# Substitutions in an antibody Fv modelled against an EthD domain

The target is an EthD domain-containing protein from saccharomyceta.

Target sequence: MSFNLLILYACHDDAKFDMQYYLHVHMPLVERYWRPAGLLGWKVIEFGAHHQSGDYAGCPPPRIANLMTWEDEESYCAASKGPGASEICADAMTFSNRKPIFITGTTVDMG

Starting Fv, with heavy (HC) and light (LC) chains each numbered sequentially: VH: EVQLVQSGAEVKKPGESLKISCKGSGYTFTRTTIGWVRQMPGKGLEWMGIIKLNIDDIRYSPSFQGQVTISADKSISTAYLQWSSLKASDTAMYYCARMGIPALKESFWGQGTLVTVSS VL: DIQMTQSPSSLSASVGDRVTITCRASQSDLIVVNWYQQKPGKAPKLLIYAASNLQSGVPSRFSGSGSGTDFTLTISSLQPEDFATYYCQQSDYNLYTFGQGTKVEVK

Backbone model:
Amino acid sequence: MSFNLLILYACHDDAKFDMQYYLHVHMPLVERYWRPAGLLGWKVIEFGAHHQSGDYAGCPPPRIANLMTWEDEESYCAASKGPGASEICADAMTFSNRKPIFITGTTVDMG
Amino acid sequence: EVQLVQSGAEVKKPGESLKISCKGSGYTFTRTTIGWVRQMPGKGLEWMGIIKLNIDDIRYSPSFQGQVTISADKSISTAYLQWSSLKASDTAMYYCARMGIPALKESFWGQGTLVTVSS
Amino acid sequence: DIQMTQSPSSLSASVGDRVTITCRASQSDLIVVNWYQQKPGKAPKLLIYAASNLQSGVPSRFSGSGSGTDFTLTISSLQPEDFATYYCQQSDYNLYTFGQGTKVEVK
């Protein structure tokens, strides 16, 4: 079963995020190290300001997400501690002024 | 050639204002992060703050919050460090630096601006 | 407020020696540690970024390691041009802090 990393960005009212850098500089760096290490694919989502629903008391929802799909949990865990991981994490300070949120989980079913 | 060229040395009196500059050339200025670093005579390095030009974000070290103003003029590729009222304790070397961009493996420093504040 | 405790404050070494400099960060959550070299009258030069990544143009005798709160800069075989002051520096999204520096002197 595939394993997923969901990264959430721009979760604050004052959050700023450089999408062009992320897509054209950061993601190539990620692929260079993590594609050989078991990264199967990724999807970057930009959420619209007017499409929020539900009640988020005291916590604005994220504006950007990246869903990264991995071969398995072992591959993800090894990559997160392996070559390039520190460089990838450090690069986030270039395109974002706020810390990302990392959420992991196993794929249960697919449509 | 990538360069950061800082304005010349300054001799000032306590209470005077000052704005020093850091001009970048040989690269796209608006996609960079510029940091300011103080080095007092015979002492170590101290971060003062940064400006992330790609997202227009300015952050100060707590020790320097409210003490200086960091700004930039993107049209002339120049970052600034500014005091409204200098103190003798502001006597130091001030560096600007283009912060390292891990994905691009780039980091460059200006030559420094010596500021002397004495009555 | 993040603090970096760098040690030793100075050391004496000979050309060819293995030199080790350490830094301890006051917290470990999502921090980045870099290493700089500074010679008298010169601007600092970045050697290592994000704990272990060698900056372009820096000789391979320099290496960095560490995680969590403990970080190390190693010079495997000291050369004459390596006598300088070394600084660790940490950052997170808002804060940057230098260590106090380590002066590497000729024995």

All structures and effects on binding described here come from computation, not experiment.

1. The first round changes HC aspartate 56 to glutamate, LC aspartate 29 to glutamate and LC leucine 30 to isoleucine. The backbone of HC Asp56 hydrogen-bonds to target Lys16, while LC Asp29 grazes target Lys99 and LC Leu30 rests against it. The set is predicted to be detrimental to binding, so the starting design remains the current lead. Both glutamates keep the old contacts, but LC Ile30 loses Lys99, a possible cause that this round cannot isolate.

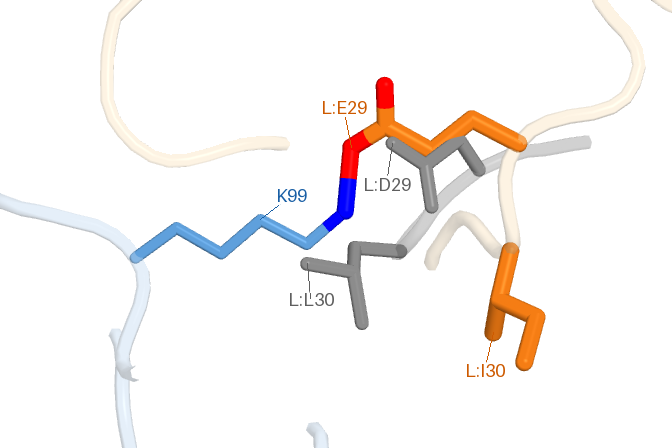
LC leucine 30 to isoleucine and aspartate 29 to glutamate near target Lys99, with old side chains gray, new ones orange and target residues blue. Dashes in these pictures mark polar contacts in a single prediction; the text goes by what most predictions agree on, which may be fewer bonds.

2. HC leucine 104 goes to asparagine, LC tyrosine 93 to phenylalanine and LC asparagine 94 to glutamine. HC Leu104 touches target Val25, LC Tyr93 lies against target Ala92, Met93 and Ser96 through Pro100, and LC Asn94 grazes target Asn97. The binder is predicted to hold on more tightly and becomes the current lead. HC Asn104 gives up Val25, LC Phe93 keeps the tyrosine's contacts, and LC Gln94 hydrogen-bonds to the Asn97 backbone and packs against target Arg98. Glutamine's longer reach may help, but the three substitutions share the credit.

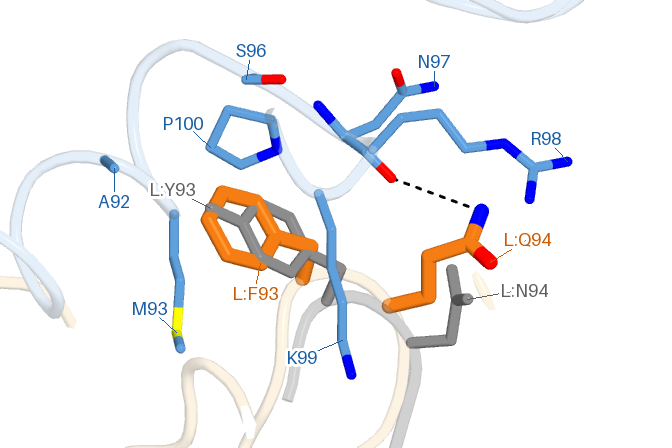
LC tyrosine 93 to phenylalanine and asparagine 94 to glutamine, with target Ala92, Met93 and Ser96 through Pro100.

3. HC isoleucine 101, a CDR-H3 residue lying against target Glu87, Ala90 and Asp91, changes to valine. In the model, complex formation seems unaffected, and the lead stands. Valine keeps only Ala90, suggesting that packing against the two acidic residues adds little.

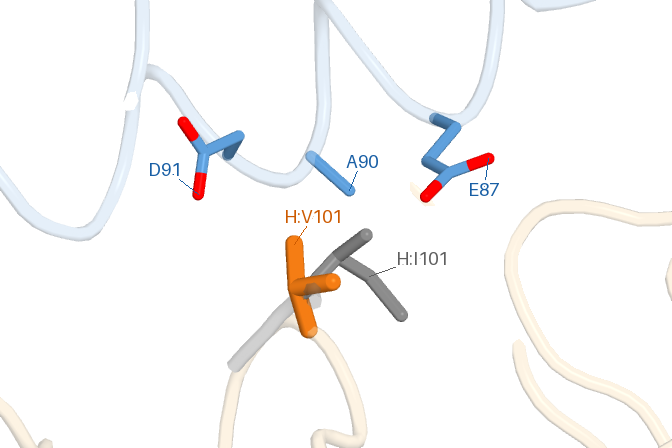
HC isoleucine 101 to valine, with target Glu87, Ala90 and Asp91.

4. HC threonine 33, in CDR-H1 and without a lasting target contact, changes to isoleucine. Predicted binding is maintained, and the substitution is set aside. Isoleucine only brushes target Met93 and Thr94, probably burying too little surface to matter.

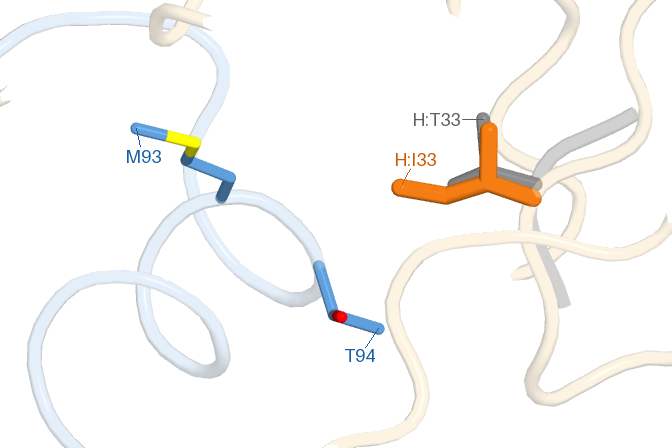
HC threonine 33 to isoleucine, with target Met93 and Thr94.

5. LC alanine 51, in CDR-L2 and without a lasting target contact, changes to aspartate. The variant is predicted to bind far better and becomes the current lead. Aspartate packs against and hydrogen-bonds to helical target Ser86, whose hydroxyl suits a carboxylate. Elsewhere, LC Val32 gains target Ser86 and Cys89, and LC Asp92 forms a salt bridge with target Lys99. The new bond may therefore seat the whole light chain more snugly.

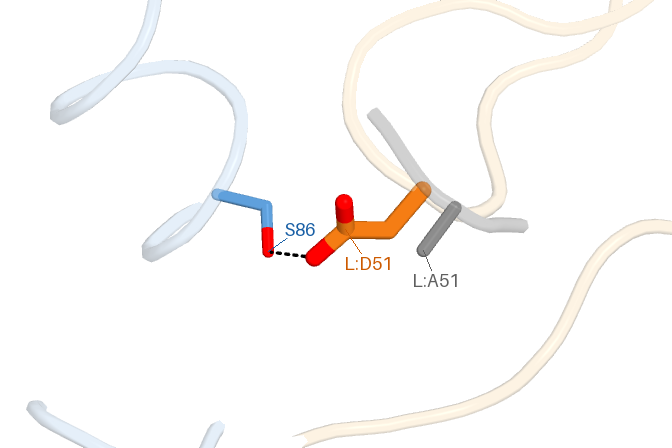
LC alanine 51 to aspartate, with target Ser86.

6. HC isoleucine 101 to valine is tried on the new lead, where the isoleucine touches only target Ala90. It is predicted to be neutral for binding and is not kept. Valine makes no persistent contact, so this position appears to contribute little.

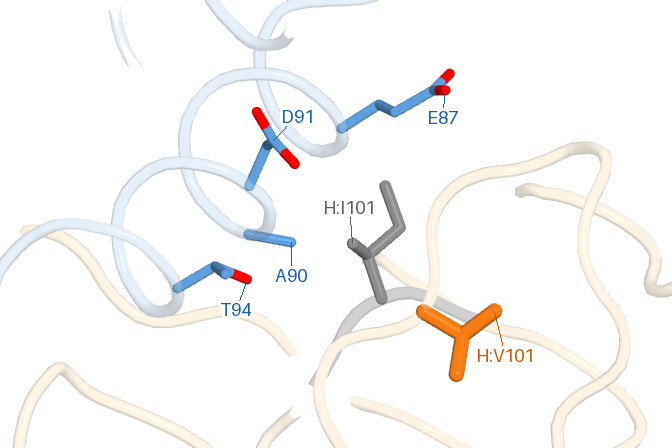
HC isoleucine 101 to valine, with target Glu87, Ala90, Asp91 and Thr94.

7. HC asparagine 54, which hydrogen-bonds from CDR-H2 to target Asp18 and the Thr94 backbone, changes to aspartate. The binder is expected to hold on about as tightly as the lead, which stays. Aspartate loses both bonds and brings its charge near the like-charged Asp18, but packs against target Asp18, Tyr21 and Thr94, perhaps offsetting the cost.

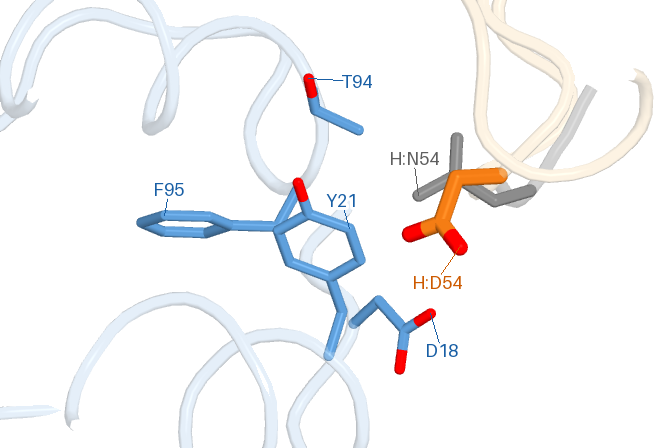
HC asparagine 54 to aspartate, with target Asp18, Tyr21, Thr94 and Phe95.

8. LC leucine 30 changes to valine. In the current lead, this CDR-L1 leucine nestles against target Cys89, Lys99, Pro100 and Phe102. The substitution strongly disfavors the modelled complex and is dropped. Valine loses all four contacts, and neighbouring LC Asp29 and Val32 lose some of theirs. Reaching this largely nonpolar patch seems to require leucine's length and shape, consistent with isoleucine's lost contact in round 1.

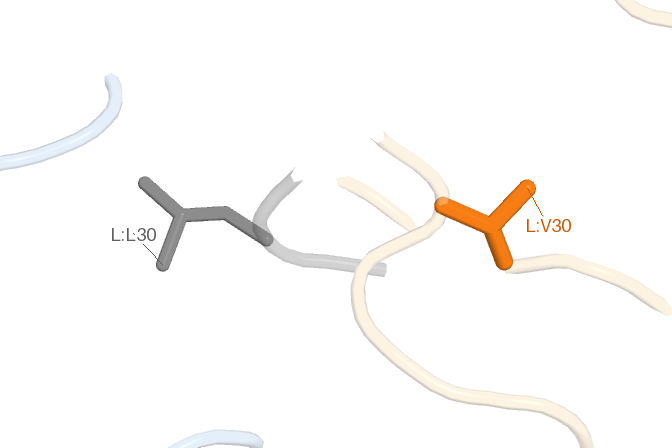
LC leucine 30 to valine, with the old binder laid onto the new pose and no target residue near enough to draw.

9. In CDR-L3, LC serine 91 goes to asparagine, aspartate 92 to asparagine and phenylalanine 93 to tyrosine. LC Ser91 grazes target Met93, LC Asp92 pairs with target Lys99, and LC Phe93 covers target Ala92, Met93, Ser96 and Arg98 through Pro100. Predicted binding is reduced, and the lead is retained. LC Asn91 still only grazes, and LC Tyr93 adds target Asn97. Uncharged LC Asn92 loses the salt bridge, although LC Asp29 takes it up, and the hydrogen bonds from LC Asp51 and Gln94 disappear. These losses may explain the result, but no single substitution can be blamed.

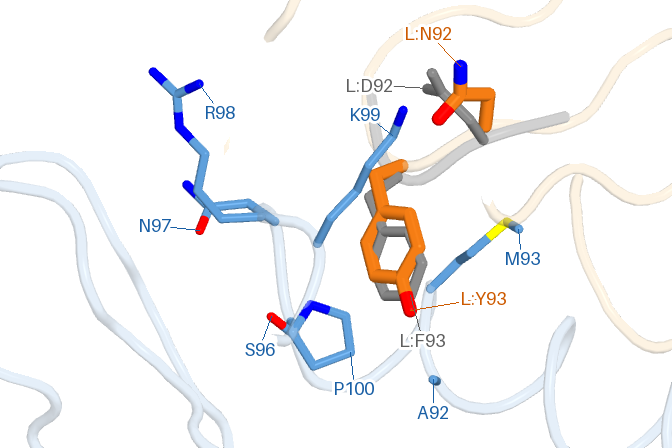
LC phenylalanine 93 to tyrosine and aspartate 92 to asparagine, with target Ala92, Met93 and Ser96 through Pro100.

10. LC leucine 30, set against target Cys89, Lys99, Pro100 and Phe102, changes to tyrosine. The variant is predicted to bind worse than the lead and is discarded. The ring keeps the other partners but misses Pro100, and LC Asp29 loses its backbone bond to Lys99. Tyrosine apparently reaches the patch, unlike valine, yet fits it less well than leucine.

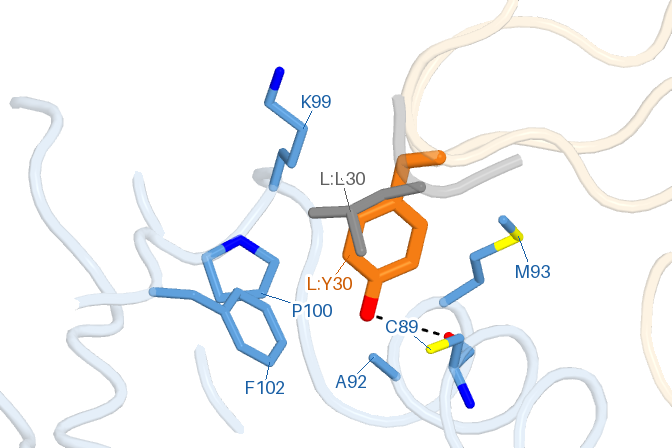
LC leucine 30 to tyrosine, with target Cys89, Ala92, Met93, Lys99, Pro100 and Phe102.

11. HC isoleucine 101 goes to valine, LC valine 32 to threonine and LC leucine 95 to valine. HC Ile101 touches target Ala90, LC Val32 touches target Ser86, Cys89, Ala90 and Met93, and LC Leu95 has no regular partner. The combination is computed to be neutral for binding, leaving the lead in place. HC Val101 adds target Asp91, LC Val95 remains out of contact, and LC Thr32 keeps Cys89 and Ala90, probably because threonine resembles valine in shape.

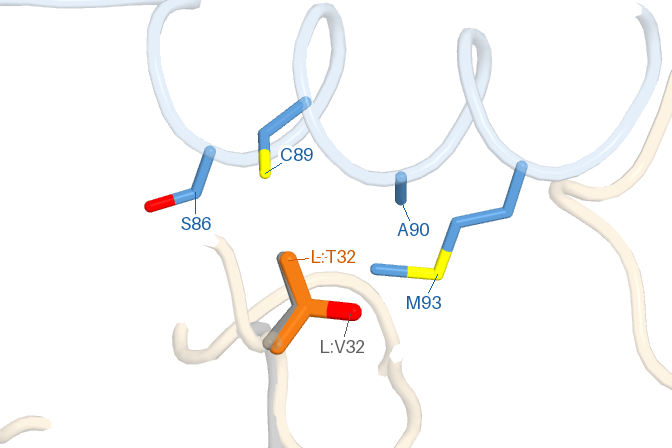
LC valine 32 to threonine, with target Ser86, Cys89, Ala90 and Met93.

12. HC isoleucine 101, LC serine 91 and LC phenylalanine 93 all change to tyrosine. The first touches target Ala90, the second grazes target Met93, and the third spans the target surface from Ala92 to Pro100. The binder is predicted to hold on more loosely, so the lead stays. Yet HC Tyr101 hydrogen-bonds to target Glu87, LC Tyr91 packs against Ala90 and Met93, and LC Tyr93 adds target Asn97. The contacts do not explain the decline.

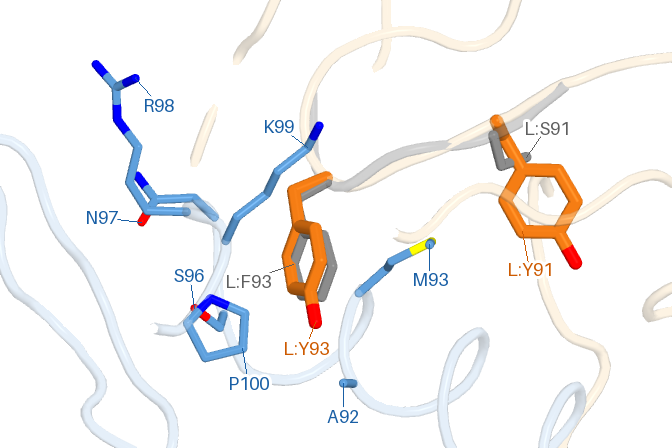
LC phenylalanine 93 to tyrosine and serine 91 to tyrosine, with target Ala92, Met93 and Ser96 through Pro100.

13. HC aspartate 56, whose backbone hydrogen-bonds to target Lys16, changes to glutamate. Modelled complex formation seems unaffected, and the lead is unchanged. The bond survives, as suits a main-chain contact. This hints that the LC substitutions caused the decline in round 1.

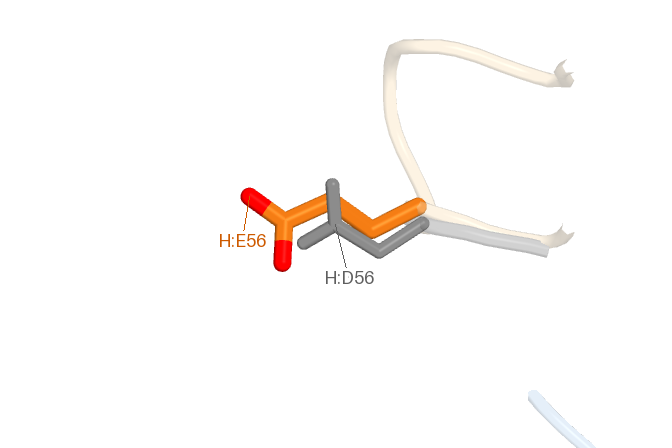
HC aspartate 56 to glutamate, with no target residue near enough to draw.

14. HC isoleucine 55 changes to glutamate. This CDR-H2 isoleucine sits against two target loops, at Lys16, Phe17 and Asp18 and at Ser96 and Asn97. Binding is expected to be reduced, and the substitution is rejected. Glutamate retains only Lys16, and neighbouring HC Asn54 and Asp56 each lose a hydrogen bond. A carboxylate probably replaces nonpolar packing poorly, especially near Asp18.

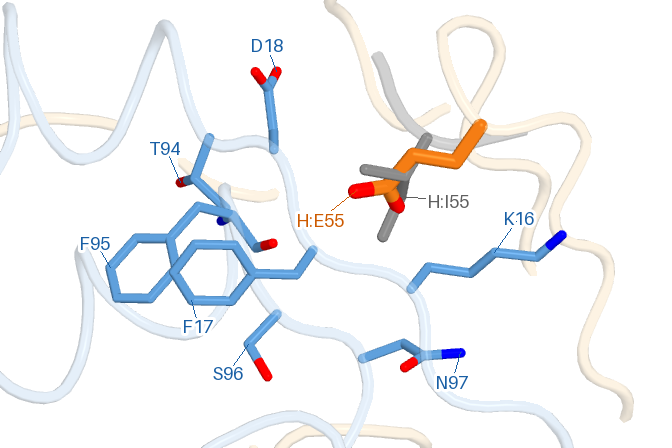
HC isoleucine 55 to glutamate, with target Lys16 through Asp18 and Thr94 through Asn97.

15. HC threonine 33 goes to isoleucine, HC isoleucine 101 to valine and LC valine 32 to threonine. HC Thr33 has no regular partner, HC Ile101 touches target Ala90, and LC Val32 lies along the target helix from Ser86 to Met93. The variant is predicted to bind like the lead, which stays. HC Ile33 gains target Thr94 and HC Val101 gains target Glu87, while LC Thr32 loses Ser86 and Met93. These small changes may cancel or simply matter little.

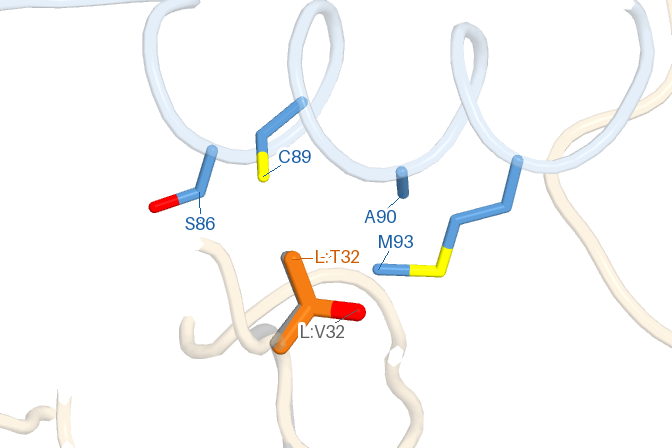
LC valine 32 to threonine, with target Ser86, Cys89, Ala90 and Met93.

16. HC asparagine 54, hydrogen-bonded to target Asp18 and the Thr94 backbone, changes to valine. The substitution is predicted to be neutral for binding and is not carried forward. Valine packs against target Asp18, Tyr21, Thr94 and Phe95. As with aspartate, packing seems able to stand in for the hydrogen bonds.

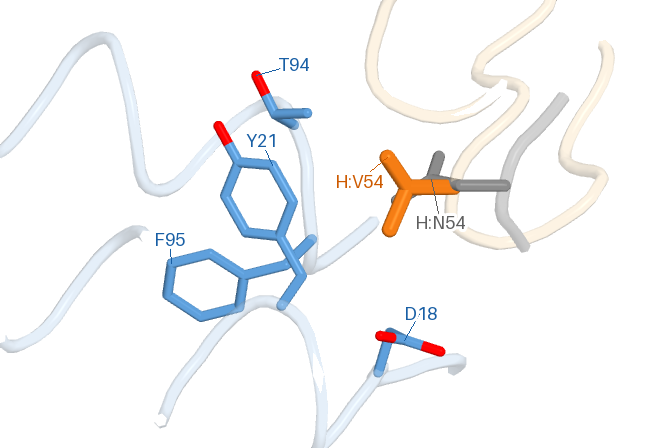
HC asparagine 54 to valine, with target Asp18, Tyr21, Thr94 and Phe95.

17. HC isoleucine 55 goes to histidine, HC aspartate 56 to tyrosine and LC phenylalanine 93 to leucine. HC Ile55 bridges target Phe17 and Asn97, HC Asp56 bonds through its backbone to target Lys16, and LC Phe93 covers target Met93 and the following loop. The binder is predicted to hold on far more loosely, and the lead stands. Its position on the target is too uncertain to assign contacts. Disturbing two broad packing sites at once is a plausible cause, though no substitution is isolated.

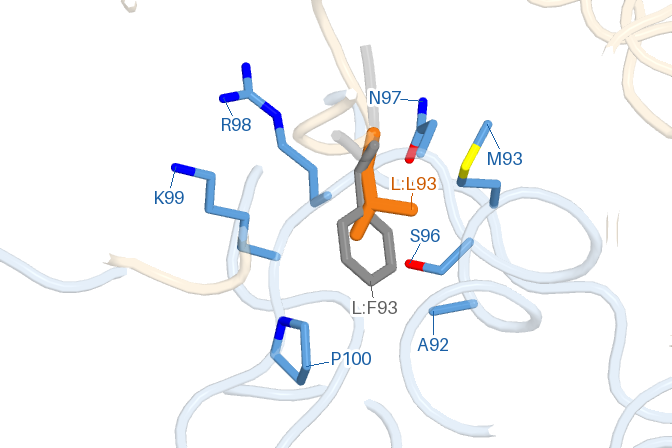
LC phenylalanine 93 to leucine, with target Ala92, Met93 and Ser96 through Pro100.

18. HC aspartate 57, which packs against and hydrogen-bonds to target Asn97, changes to glutamate. In the model, complex formation seems unaffected, and the lead is kept. Glutamate preserves both contacts and adds a salt bridge to target Lys16, which may be too exposed to water to contribute much.

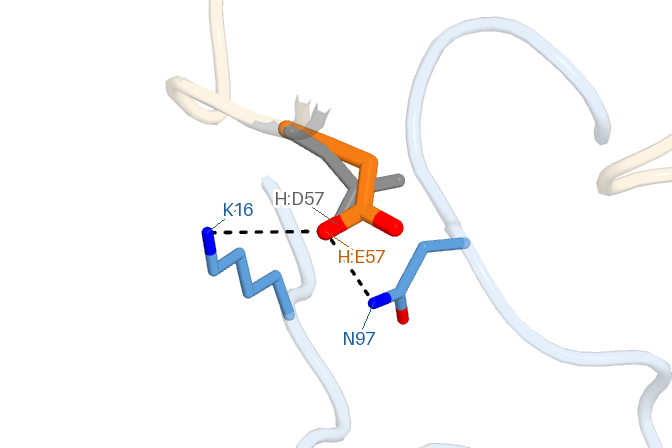
HC aspartate 57 to glutamate, with target Lys16 and Asn97.

The best design overall is the lead from round 5, carrying HC leucine 104 to asparagine and LC alanine 51 to aspartate, tyrosine 93 to phenylalanine and asparagine 94 to glutamine. It is predicted to bind far better than the starting design, with a confidently modelled interface.

Final sequence: VH: EVQLVQSGAEVKKPGESLKISCKGSGYTFTRTTIGWVRQMPGKGLEWMGIIKLNIDDIRYSPSFQGQVTISADKSISTAYLQWSSLKASDTAMYYCARMGIPANKESFWGQGTLVTVSS VL: DIQMTQSPSSLSASVGDRVTITCRASQSDLIVVNWYQQKPGKAPKLLIYADSNLQSGVPSRFSGSGSGTDFTLTISSLQPEDFATYYCQQSDFQLYTFGQGTKVEVK

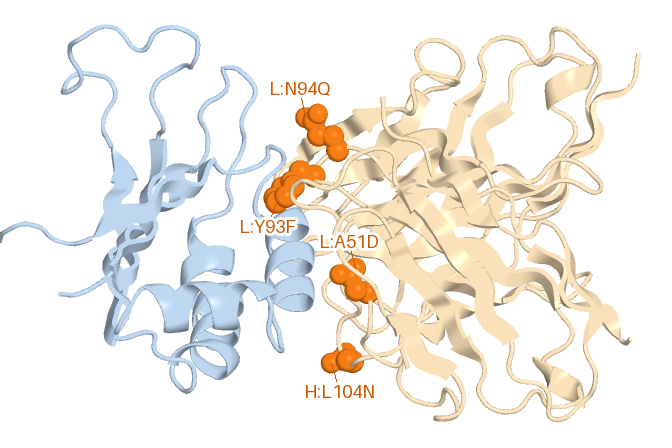
The whole final complex, with the target pale blue, the binder pale orange and side chains that differ from the start as orange spheres.

Against this target, the predictions favor well-fitted nonpolar side chains supported by a few polar anchors. Leucine suits LC position 30, against target Cys89, Lys99, Pro100 and Phe102, and isoleucine suits HC position 55, between target Phe17 and Asn97. Aspartate at LC position 51, bonded to target Ser86, gives the clearest single gain. On evidence from combined substitutions only, CDR-L3 is best left with LC Asp92 beside target Lys99, the ring of LC Phe93 across target Met93 and the following loop, and LC Gln94 reaching the target Asn97 backbone.

HC positions 33, 54, 56, 57 and 101 and LC position 32 tolerate modest changes without predicted gain. The predictions argue against shortening or enlarging LC Leu30, putting an acidic residue at HC position 55, and adding several bulky rings at once, even when they create more contacts.